Target, preprotein translocase subunit YajC from a Dehalococcoidia bacterium: MMYFLMIRPQRKRQKEHQQLMEELKRGDRVITAGGVYGVIETISDDSVVIKVESGATMRVARNSVAGKREK

Starting antibody Fv: VH: EVQLQQPGPVLVKPGPSVKISCKASGFTITKSHIHWVKQSHGKSLEWIGLVYGGTGRTYYNQQFKGKATLTVDTSSSTAYMDLNSLTSEDSAVYYCTRTRRTSDYLDVWGTGTTVTVSS VL: QIVLTQSPALMAASPGEKVTITCSVSSSNPYISVHWYQQKSETSPKPWIYGTSNLVSGVPVRFSGSGSGTSYSLTISSMEAEDAATYYCQQDTPPPYTFGGGTKLEIK

A model of the two together, with the target as the first chain:
Amino acid sequence: MMYFLMIRPQRKRQKEHQQLMEELKRGDRVITAGGVYGVIETISDDSVVIKVESGATMRVARNSVAGKREK
Amino acid sequence: EVQLQQPGPVLVKPGPSVKISCKASGFTITKSHIHWVKQSHGKSLEWIGLVYGGTGRTYYNQQFKGKATLTVDTSSSTAYMDLNSLTSEDSAVYYCTRTRRTSDYLDVWGTGTTVTVSS
Amino acid sequence: QIVLTQSPALMAASPGEKVTITCSVSSSNPYISVHWYQQKSETSPKPWIYGTSNLVSGVPVRFSGSGSGTSYSLTISSMEAEDAATYYCQQDTPPPYTFGGGTKLEIK
Repeated sequence: MMYFLMIRPQRKRQKEHQQLMEELKRGDRVITAGGVYGVIETISDDSVVIKVESGATMRVARNSVAGKREK
Repeated sequence: EVQLQQPGPVLVKPGPSVKISCKASGFTITKSHIHWVKQSHGKSLEWIGLVYGGTGRTYYNQQFKGKATLTVDTSSSTAYMDLNSLTSEDSAVYYCTRTRRTSDYLDVWGTGTTVTVSS
Repeated sequence: QIVLTQSPALMAASPGEKVTITCSVSSSNPYISVHWYQQKSETSPKPWIYGTSNLVSGVPVRFSGSGSGTSYSLTISSMEAEDAATYYCQQDTPPPYTFGGGTKLEIK
């Protein structure tokens, strides 16, 4: 497989992360890069506050949100 | 100072399309989401969809998929809505409106464009 | 999709009267909030209350918003003539965004 074909999937993942960063919304079920699951309670330009299963909240970097969970 | 400017009223025939502009000033369009809302003759408001100013990606109300096409030109700070296959049911006032990516309420509204589709 | 039902559709109030407009949400989740917009004749809607209870800057303090679950309200503690308008509630969680049918408030 040509190395250029491997670069295209990596650019797709970068684009998907950009979309994720722009599309975060209060109430989204998310997982952080560190593996913490939570639900977004508030959103700022550079951070989000998530509520974890115990009911506790924590502030994480906005760009550390790795994905949404549908559940 | 923060504004969304739309063209004045348009009168169009059934069948073709119309493209309505929404010029943003006083804020960074790439950090905003531009929504479009239809108001039929003083009736309730219907959400058409949005375009994300930072990526150009769109999200449509299912009722308007295929009817409306939303775009943004970041170089001119202008969002557009293209309404195709016009019928009299498309006659309405159309607003563009903004959310900041940090909140979910529509905090800036355009001046509105009245579209009249005549038979 | 979430349906918002406003009540009443039309009402009138005398100066000084307390006014309550309600917005019922067809189903709820813990992250839903309701926003309110004021629209006067031939003008664009204006944001009025956001996040259920927060007044937009410049909105008179006689306005308040409240609610949770499936029931939300906008209250004017003492009606003034300038408050005559149509009020719309709106929800954003989940998409599509939906609006109530509006409450037209008139001055007696």

The site runs from a helix bearing Gln18, Gln19, Glu22 and Glu23 into a loop with Lys25 and Arg26. It also includes Gly27, Val39 to Glu41, Ile43 to Asp45, and Arg62. Antibody residues are marked HC (heavy chain) or LC (light chain) and numbered sequentially along each chain; unmarked residues are the target's. Every structure and every effect on binding here is computed, not measured.

## Step 1: LC I32L

LC Ile32, in CDR-L1, only grazes Arg26. According to the structural model, I32L leaves predicted binding about the same. Leucine makes no steady target contact, and HC Thr102 gains packing against Ile43. The position seems peripheral, and the starting design remains the parent sequence.

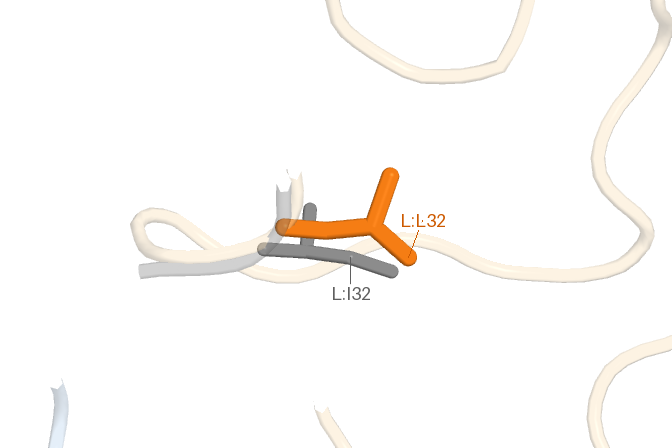
LC I32L with no target residue near enough to draw; in close-ups the old side chain is gray, the new one orange and target residues blue. Throughout, dashed lines are the polar contacts of just the one model drawn; the text counts only contacts that most of the models share.

## Step 2: HC Y52R+T102R

HC Tyr52, in CDR-H2, packs against Glu22 and Glu23, while HC Thr102, in CDR-H3, rests on Ser44 and Asp45. The variant's predicted binding falls far below that of the parent sequence. No reliable bound arrangement emerges, so neither arginine can be singled out. Both are dropped.

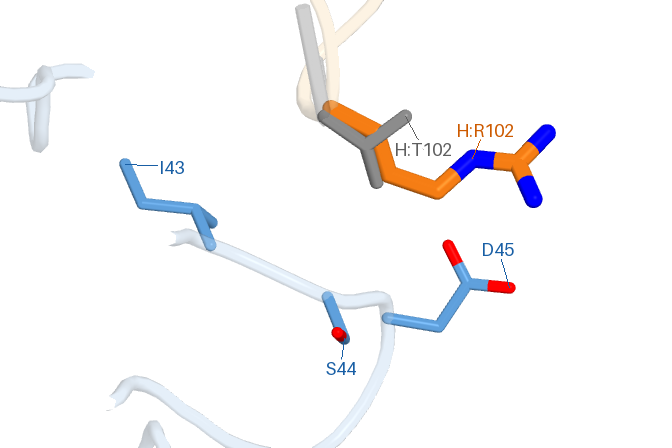
HC T102R with Ile43, Ser44 and Asp45.

## Step 3: LC Y31T

LC Tyr31 hydrogen-bonds to Arg26 through its own backbone and lies against Arg26, Gly27 and Val39. In the computational screen, Y31T is predicted to leave binding essentially unchanged. Threonine keeps the backbone bond and the Gly27 contact, while HC Arg101 and HC Thr102 gain packing, so the ring appears dispensable. The parent sequence stands.

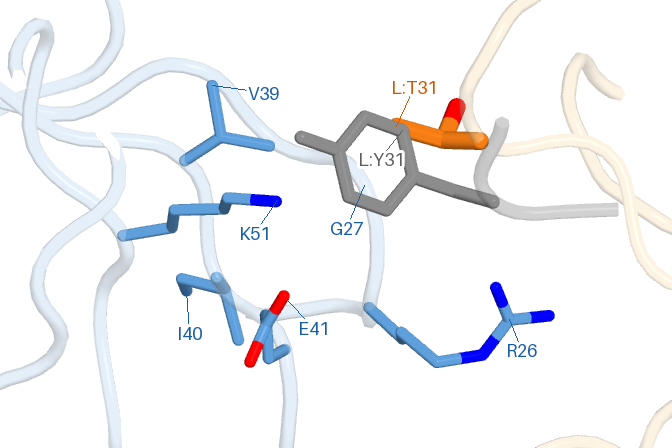
LC Y31T with Arg26, Gly27, Val39 and neighboring target residues.

## Step 4: HC R57H+R101K

HC Arg57, in CDR-H2, packs on Gln19 and Glu23 and forms a salt bridge with the latter. HC Arg101, in CDR-H3, pairs with Glu22 but sits near the like-charged Arg62. When both substitutions are applied, predicted binding weakens sharply. The complex cannot be modelled with confidence. Disturbing two salt bridges at once may be responsible, and the pair is discarded.

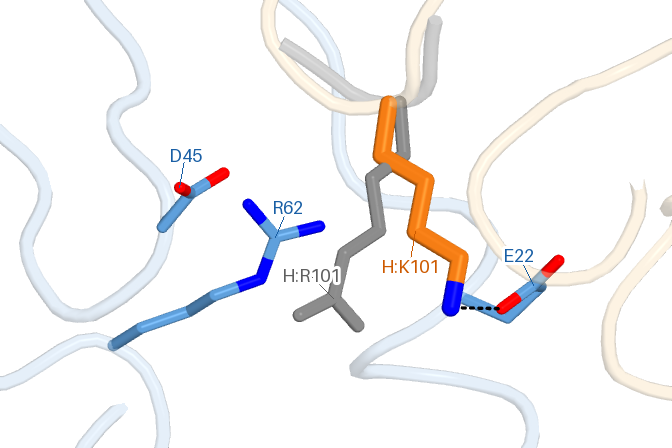
HC R101K with Glu22, Asp45 and Arg62.

## Step 5: HC T58P + LC S33K

HC Thr58, in CDR-H2, has no steady target contact, and LC Ser33, in CDR-L1, just brushes Arg26. With both substitutions, the complex is predicted to be more stable, and this becomes the parent sequence. LC Lys33 packs against Arg26, HC Pro58 stays clear of the target, and HC His33 loses its hydrogen bond to the Glu22 backbone. Lysine may add contact surface and proline may stiffen CDR-H2, but their contributions cannot be separated.

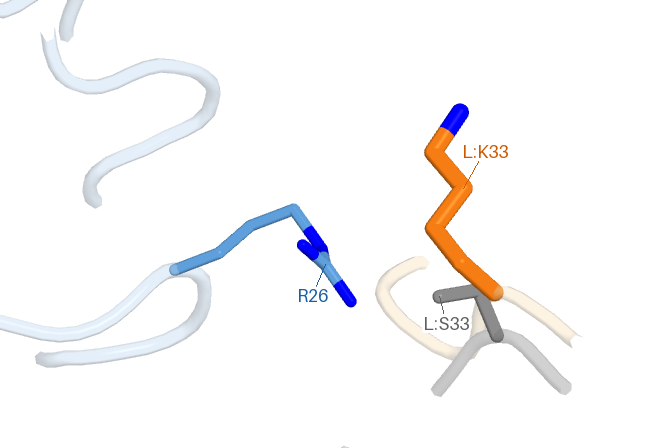
LC S33K with Arg26.

## Step 6: HC R57T + LC K33D

HC Arg57 touches Gln19 and pairs with Glu23; LC Lys33 lies on Arg26. The variant is predicted to bind far less tightly than the parent sequence and is set aside. HC Thr57 hydrogen-bonds to Gln19, LC Asp33 forms a salt bridge with Arg26, and HC His33 and HC Arg101 regain their Glu22 bonds. However, the Glu23 bridge disappears, along with the parent's hydrogen bonds from HC Gly53 and HC Thr55 to Glu22. These losses probably outweigh the gains.

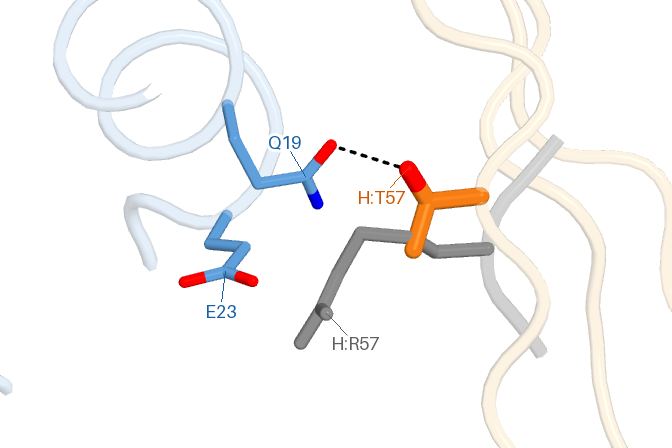
HC R57T with Gln19 and Glu23.

## Step 7: HC G53H

HC Gly53, in CDR-H2, bonds to Glu22 through its backbone. According to the model, G53H greatly decreases predicted binding. Histidine hardly reaches Glu22, and the bond is gone. A side chain here may crowd the loop or change its backbone shape, so glycine stays.

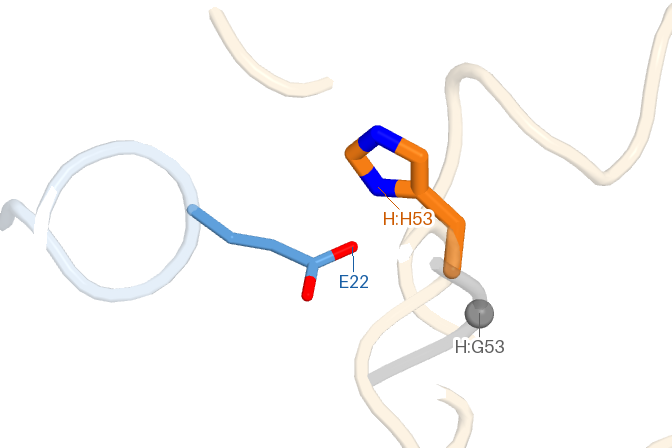
HC G53H with Glu22.

## Step 8: LC P95R

LC Pro95, in CDR-L3, packs against Lys25. The P95R variant's predicted binding outperforms that of the parent sequence, which it replaces. Arginine still packs on Lys25, LC Thr93 gains a hydrogen bond to that residue, and HC His33 recovers its bond to the Glu22 backbone. Since arginine and lysine share a charge, the benefit more likely comes from packing and loop adjustment than from direct attraction.

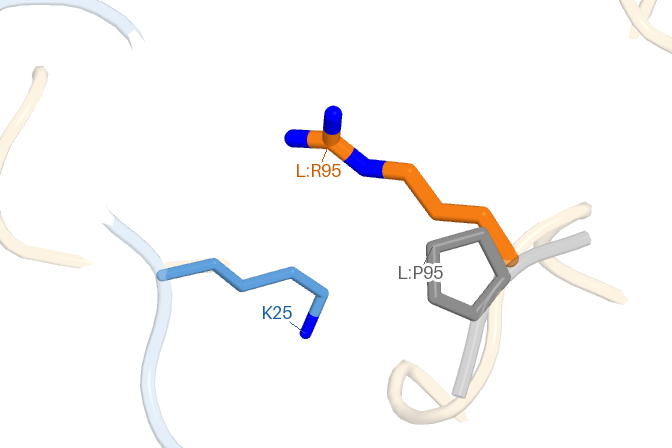
LC P95R with Lys25.

## Step 9: LC I32L

LC Ile32 still sits at the fringe of Arg26. In this new background, I32L is predicted to leave binding roughly unchanged. Leucine also skims Arg26, while HC Asp104, LC Asp92 and LC Thr93 lose their bonds to Lys25. The contacts do not explain why this costs so little. Isoleucine is retained.

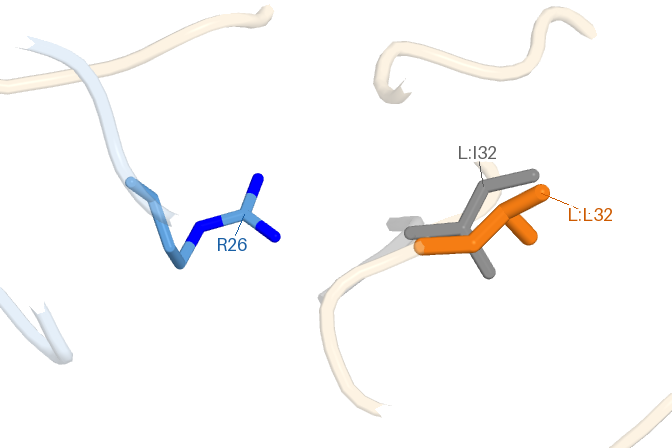
LC I32L with Arg26.

## Step 10: HC Y52R+T55N

HC Tyr52 lies against Glu22 and Glu23. HC Thr55, in CDR-H2, packs on Gln18, Gln19 and Glu22, bonding to Glu22 through both backbone and side chain. When the pair is applied, modelled binding weakens, so it is not kept. HC Arg52 forms a salt bridge with Glu23 and HC Asn55 hydrogen-bonds to it, but HC positions 53 to 55 all lose their bonds to Glu22. The new Glu23 contacts apparently cannot compensate.

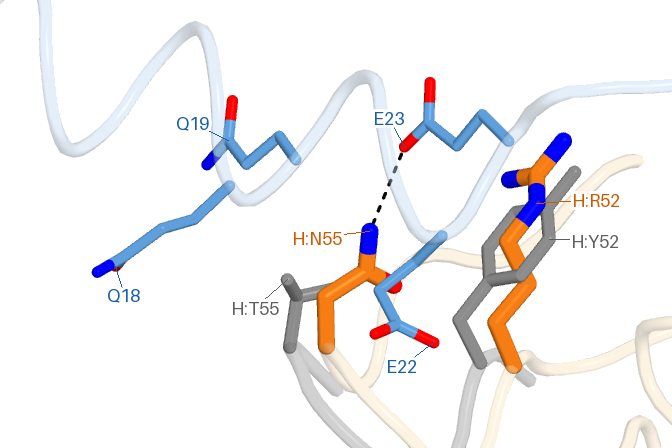
HC Y52R+T55N with Gln18, Gln19, Glu22 and Glu23.

## Step 11: LC T93N

LC Thr93, in CDR-L3, hydrogen-bonds to Lys25. With T93N, the complex is expected to be about as stable as before. Asparagine bonds to the Arg26 backbone instead, and HC Asp104 and LC Asp92 lose their Lys25 bonds. This part of the site seems to accept alternative arrangements. The parent sequence is unchanged.

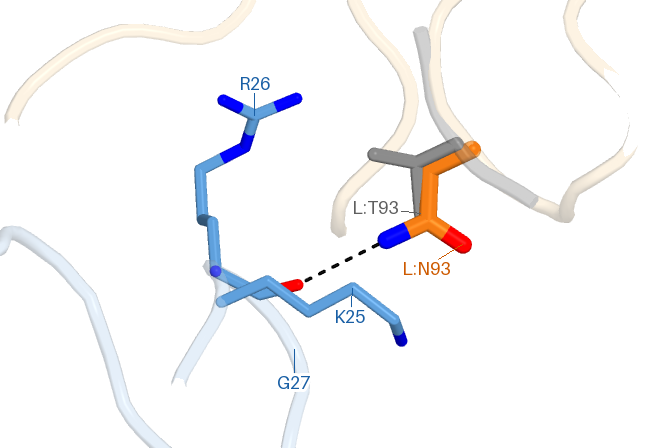
LC T93N with Lys25, Arg26 and Gly27.

## Step 12: HC T55Y

HC Thr55 sits against Gln18 and Gln19 and bonds to Glu22. The T55Y variant is predicted to bind less tightly than the parent sequence and is dropped. Tyrosine hydrogen-bonds to Gln18 and packs on both glutamines, but it loses Glu22, as do HC Tyr52, HC Gly53 and HC Gly54. HC Arg101 pairs with Glu22 instead. As with asparagine, replacing threonine seems to undo the loop's hold on this glutamate.

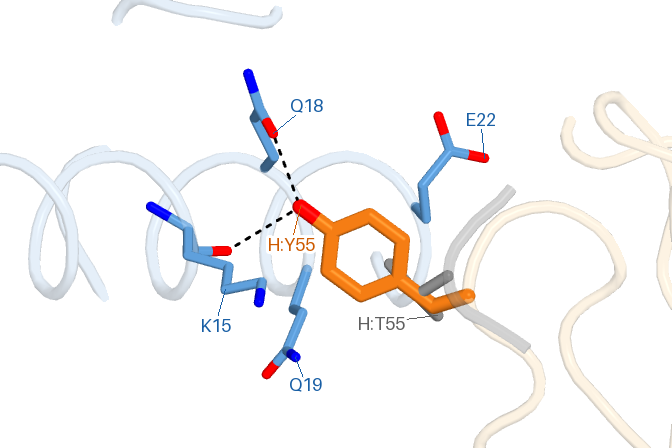
HC T55Y with Lys15, Gln18, Gln19 and Glu22.

## Step 13: HC Y52K

HC Tyr52 rests on Glu22 and Glu23. According to the model, Y52K lowers predicted binding severely, and tyrosine stays. No dependable docking arrangement is found. Together with the arginine variants, this suggests that the ring's packing is worth more than a positive charge, even beside two glutamates.

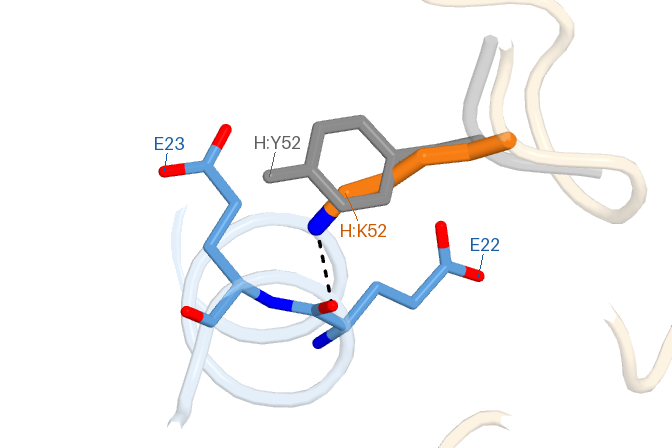
HC Y52K with Glu22 and Glu23.

## Step 14: HC R57D + LC T93Q

HC Arg57 contacts Gln19 and pairs with Glu23, while LC Thr93 bonds to Lys25. The variant's predicted binding falls well short of the parent sequence's, and it is discarded. LC Gln93 packs on Lys25 and bonds to the Arg26 backbone. HC Asp57 keeps only the Gln19 contact, and HC Gly53 and HC Thr55 lose their Glu22 bonds. Placing an acid by the acidic helix is the likelier cause, though it is not tested alone.

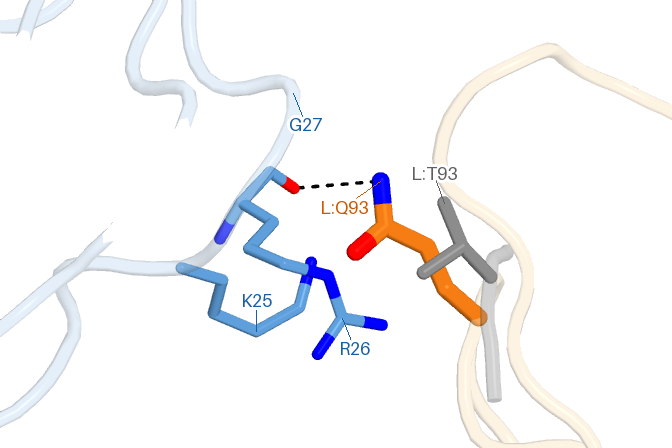
LC T93Q with Lys25, Arg26 and Gly27.

## Step 15: LC D92E+T93R

LC Asp92, in CDR-L3, forms a salt bridge with Arg26 and bonds to Lys25 through its backbone; LC Thr93 also bonds to Lys25. The pair is predicted to weaken binding greatly and is not kept. LC Glu92 retains only the salt bridge. LC Arg93 packs on Lys25 and Gly27, bonds to the Arg26 and Gly27 backbones, and pairs with Asp28. Meanwhile, HC Asp104 and LC Arg95 lose contact with Lys25. The longer side chains may displace CDR-L3, but neither can be blamed individually.

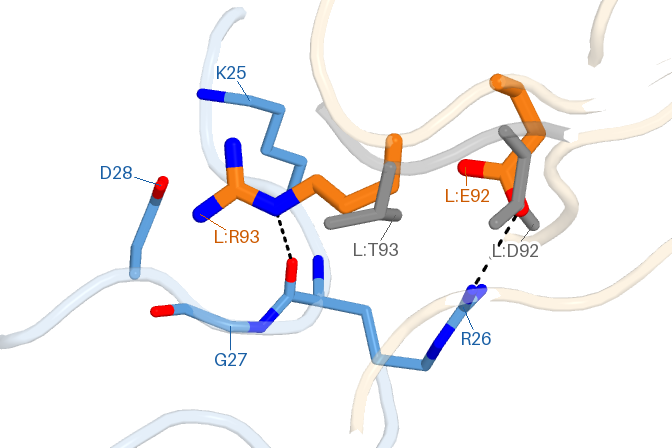
LC D92E+T93R with Lys25, Arg26, Gly27 and Asp28.

## Step 16: LC T93I

LC Thr93 offers Lys25 a hydrogen bond. When T93I is applied, predicted binding persists at about the same level. Isoleucine packs on Arg26, and the Lys25 bonds from HC Asp104 and LC Asp92 lapse again. The hydroxyl appears optional, but the parent sequence stands.

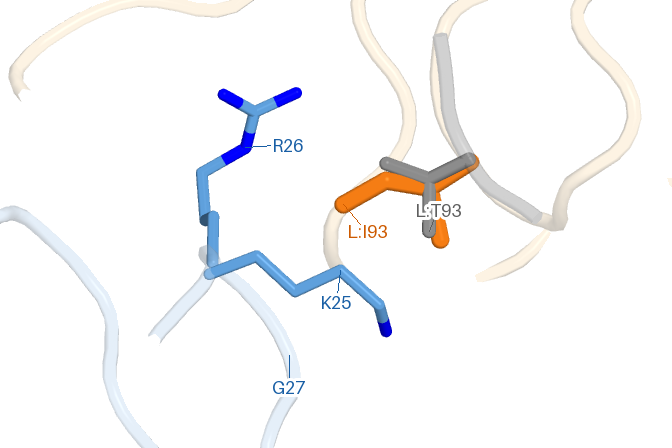
LC T93I with Lys25, Arg26 and Gly27.

## Step 17: LC R95D

LC Arg95 lies against Lys25. With R95D, the complex is predicted to be much less stable, so arginine stays. Aspartate makes no steady target contact despite its complementary charge. LC Thr93 loses its Lys25 bond, although LC Pro94 now packs there. Proline and arginine both pack on Lys25 from position 95, suggesting that this contact matters more than charge pairing.

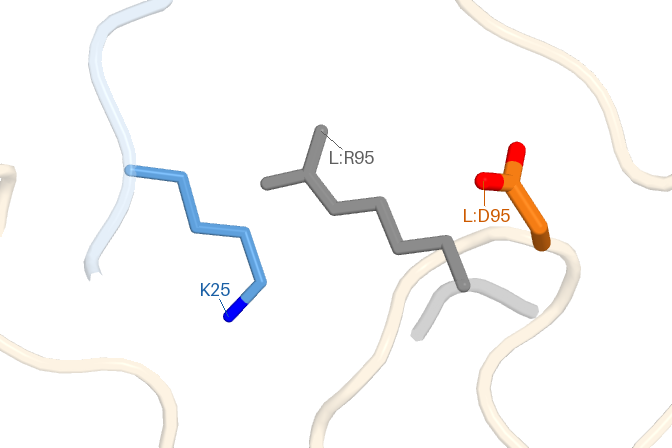
LC R95D with Lys25.

## The resulting design

The best design carries HC T58P + LC S33K + LC P95R. It is predicted to bind far better than the starting design, with moderate confidence in the modelled interface.

Final sequence: VH: EVQLQQPGPVLVKPGPSVKISCKASGFTITKSHIHWVKQSHGKSLEWIGLVYGGTGRPYYNQQFKGKATLTVDTSSSTAYMDLNSLTSEDSAVYYCTRTRRTSDYLDVWGTGTTVTVSS VL: QIVLTQSPALMAASPGEKVTITCSVSSSNPYIKVHWYQQKSETSPKPWIYGTSNLVSGVPVRFSGSGSGTSYSLTISSMEAEDAATYYCQQDTPRPYTFGGGTKLEIK

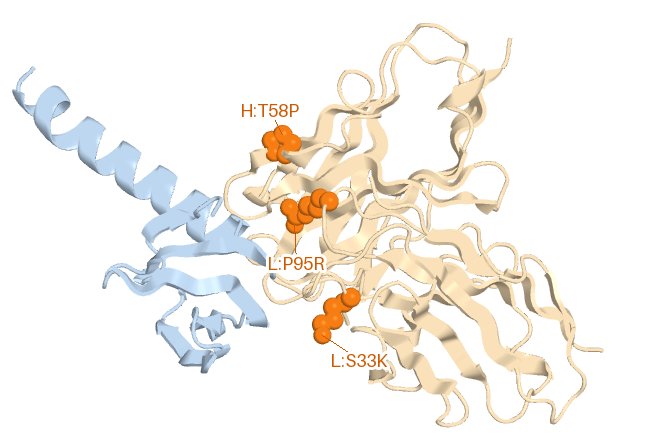
The whole final complex, with the target pale blue, the binder pale orange and side chains that differ from the start as orange spheres.

## What the predictions favor

On the acidic helix, the predictions favor a compact CDR-H2: an aromatic HC Tyr52 against Glu22 and Glu23, with HC Gly53, HC Gly54 and a small, hydroxyl-bearing HC Thr55 bonding to Glu22. HC Arg57 supplies the positive partner for Glu23, though its replacements are only tested in pairs.

At the basic loop, they favor long side chains that pack, with LC Arg95 on Lys25 and LC Lys33 on Arg26, the latter adopted together with HC Pro58. HC Asp104 and LC Asp92 provide the salt bridges. LC positions 31, 32 and 93 tolerate the single substitutions tried.

The predictions argue against bulk at HC 53 or 55, a positive charge in place of HC Tyr52, aspartate at LC 95, and any new salt bridge that comes at the cost of CDR-H2's hydrogen bonds to Glu22.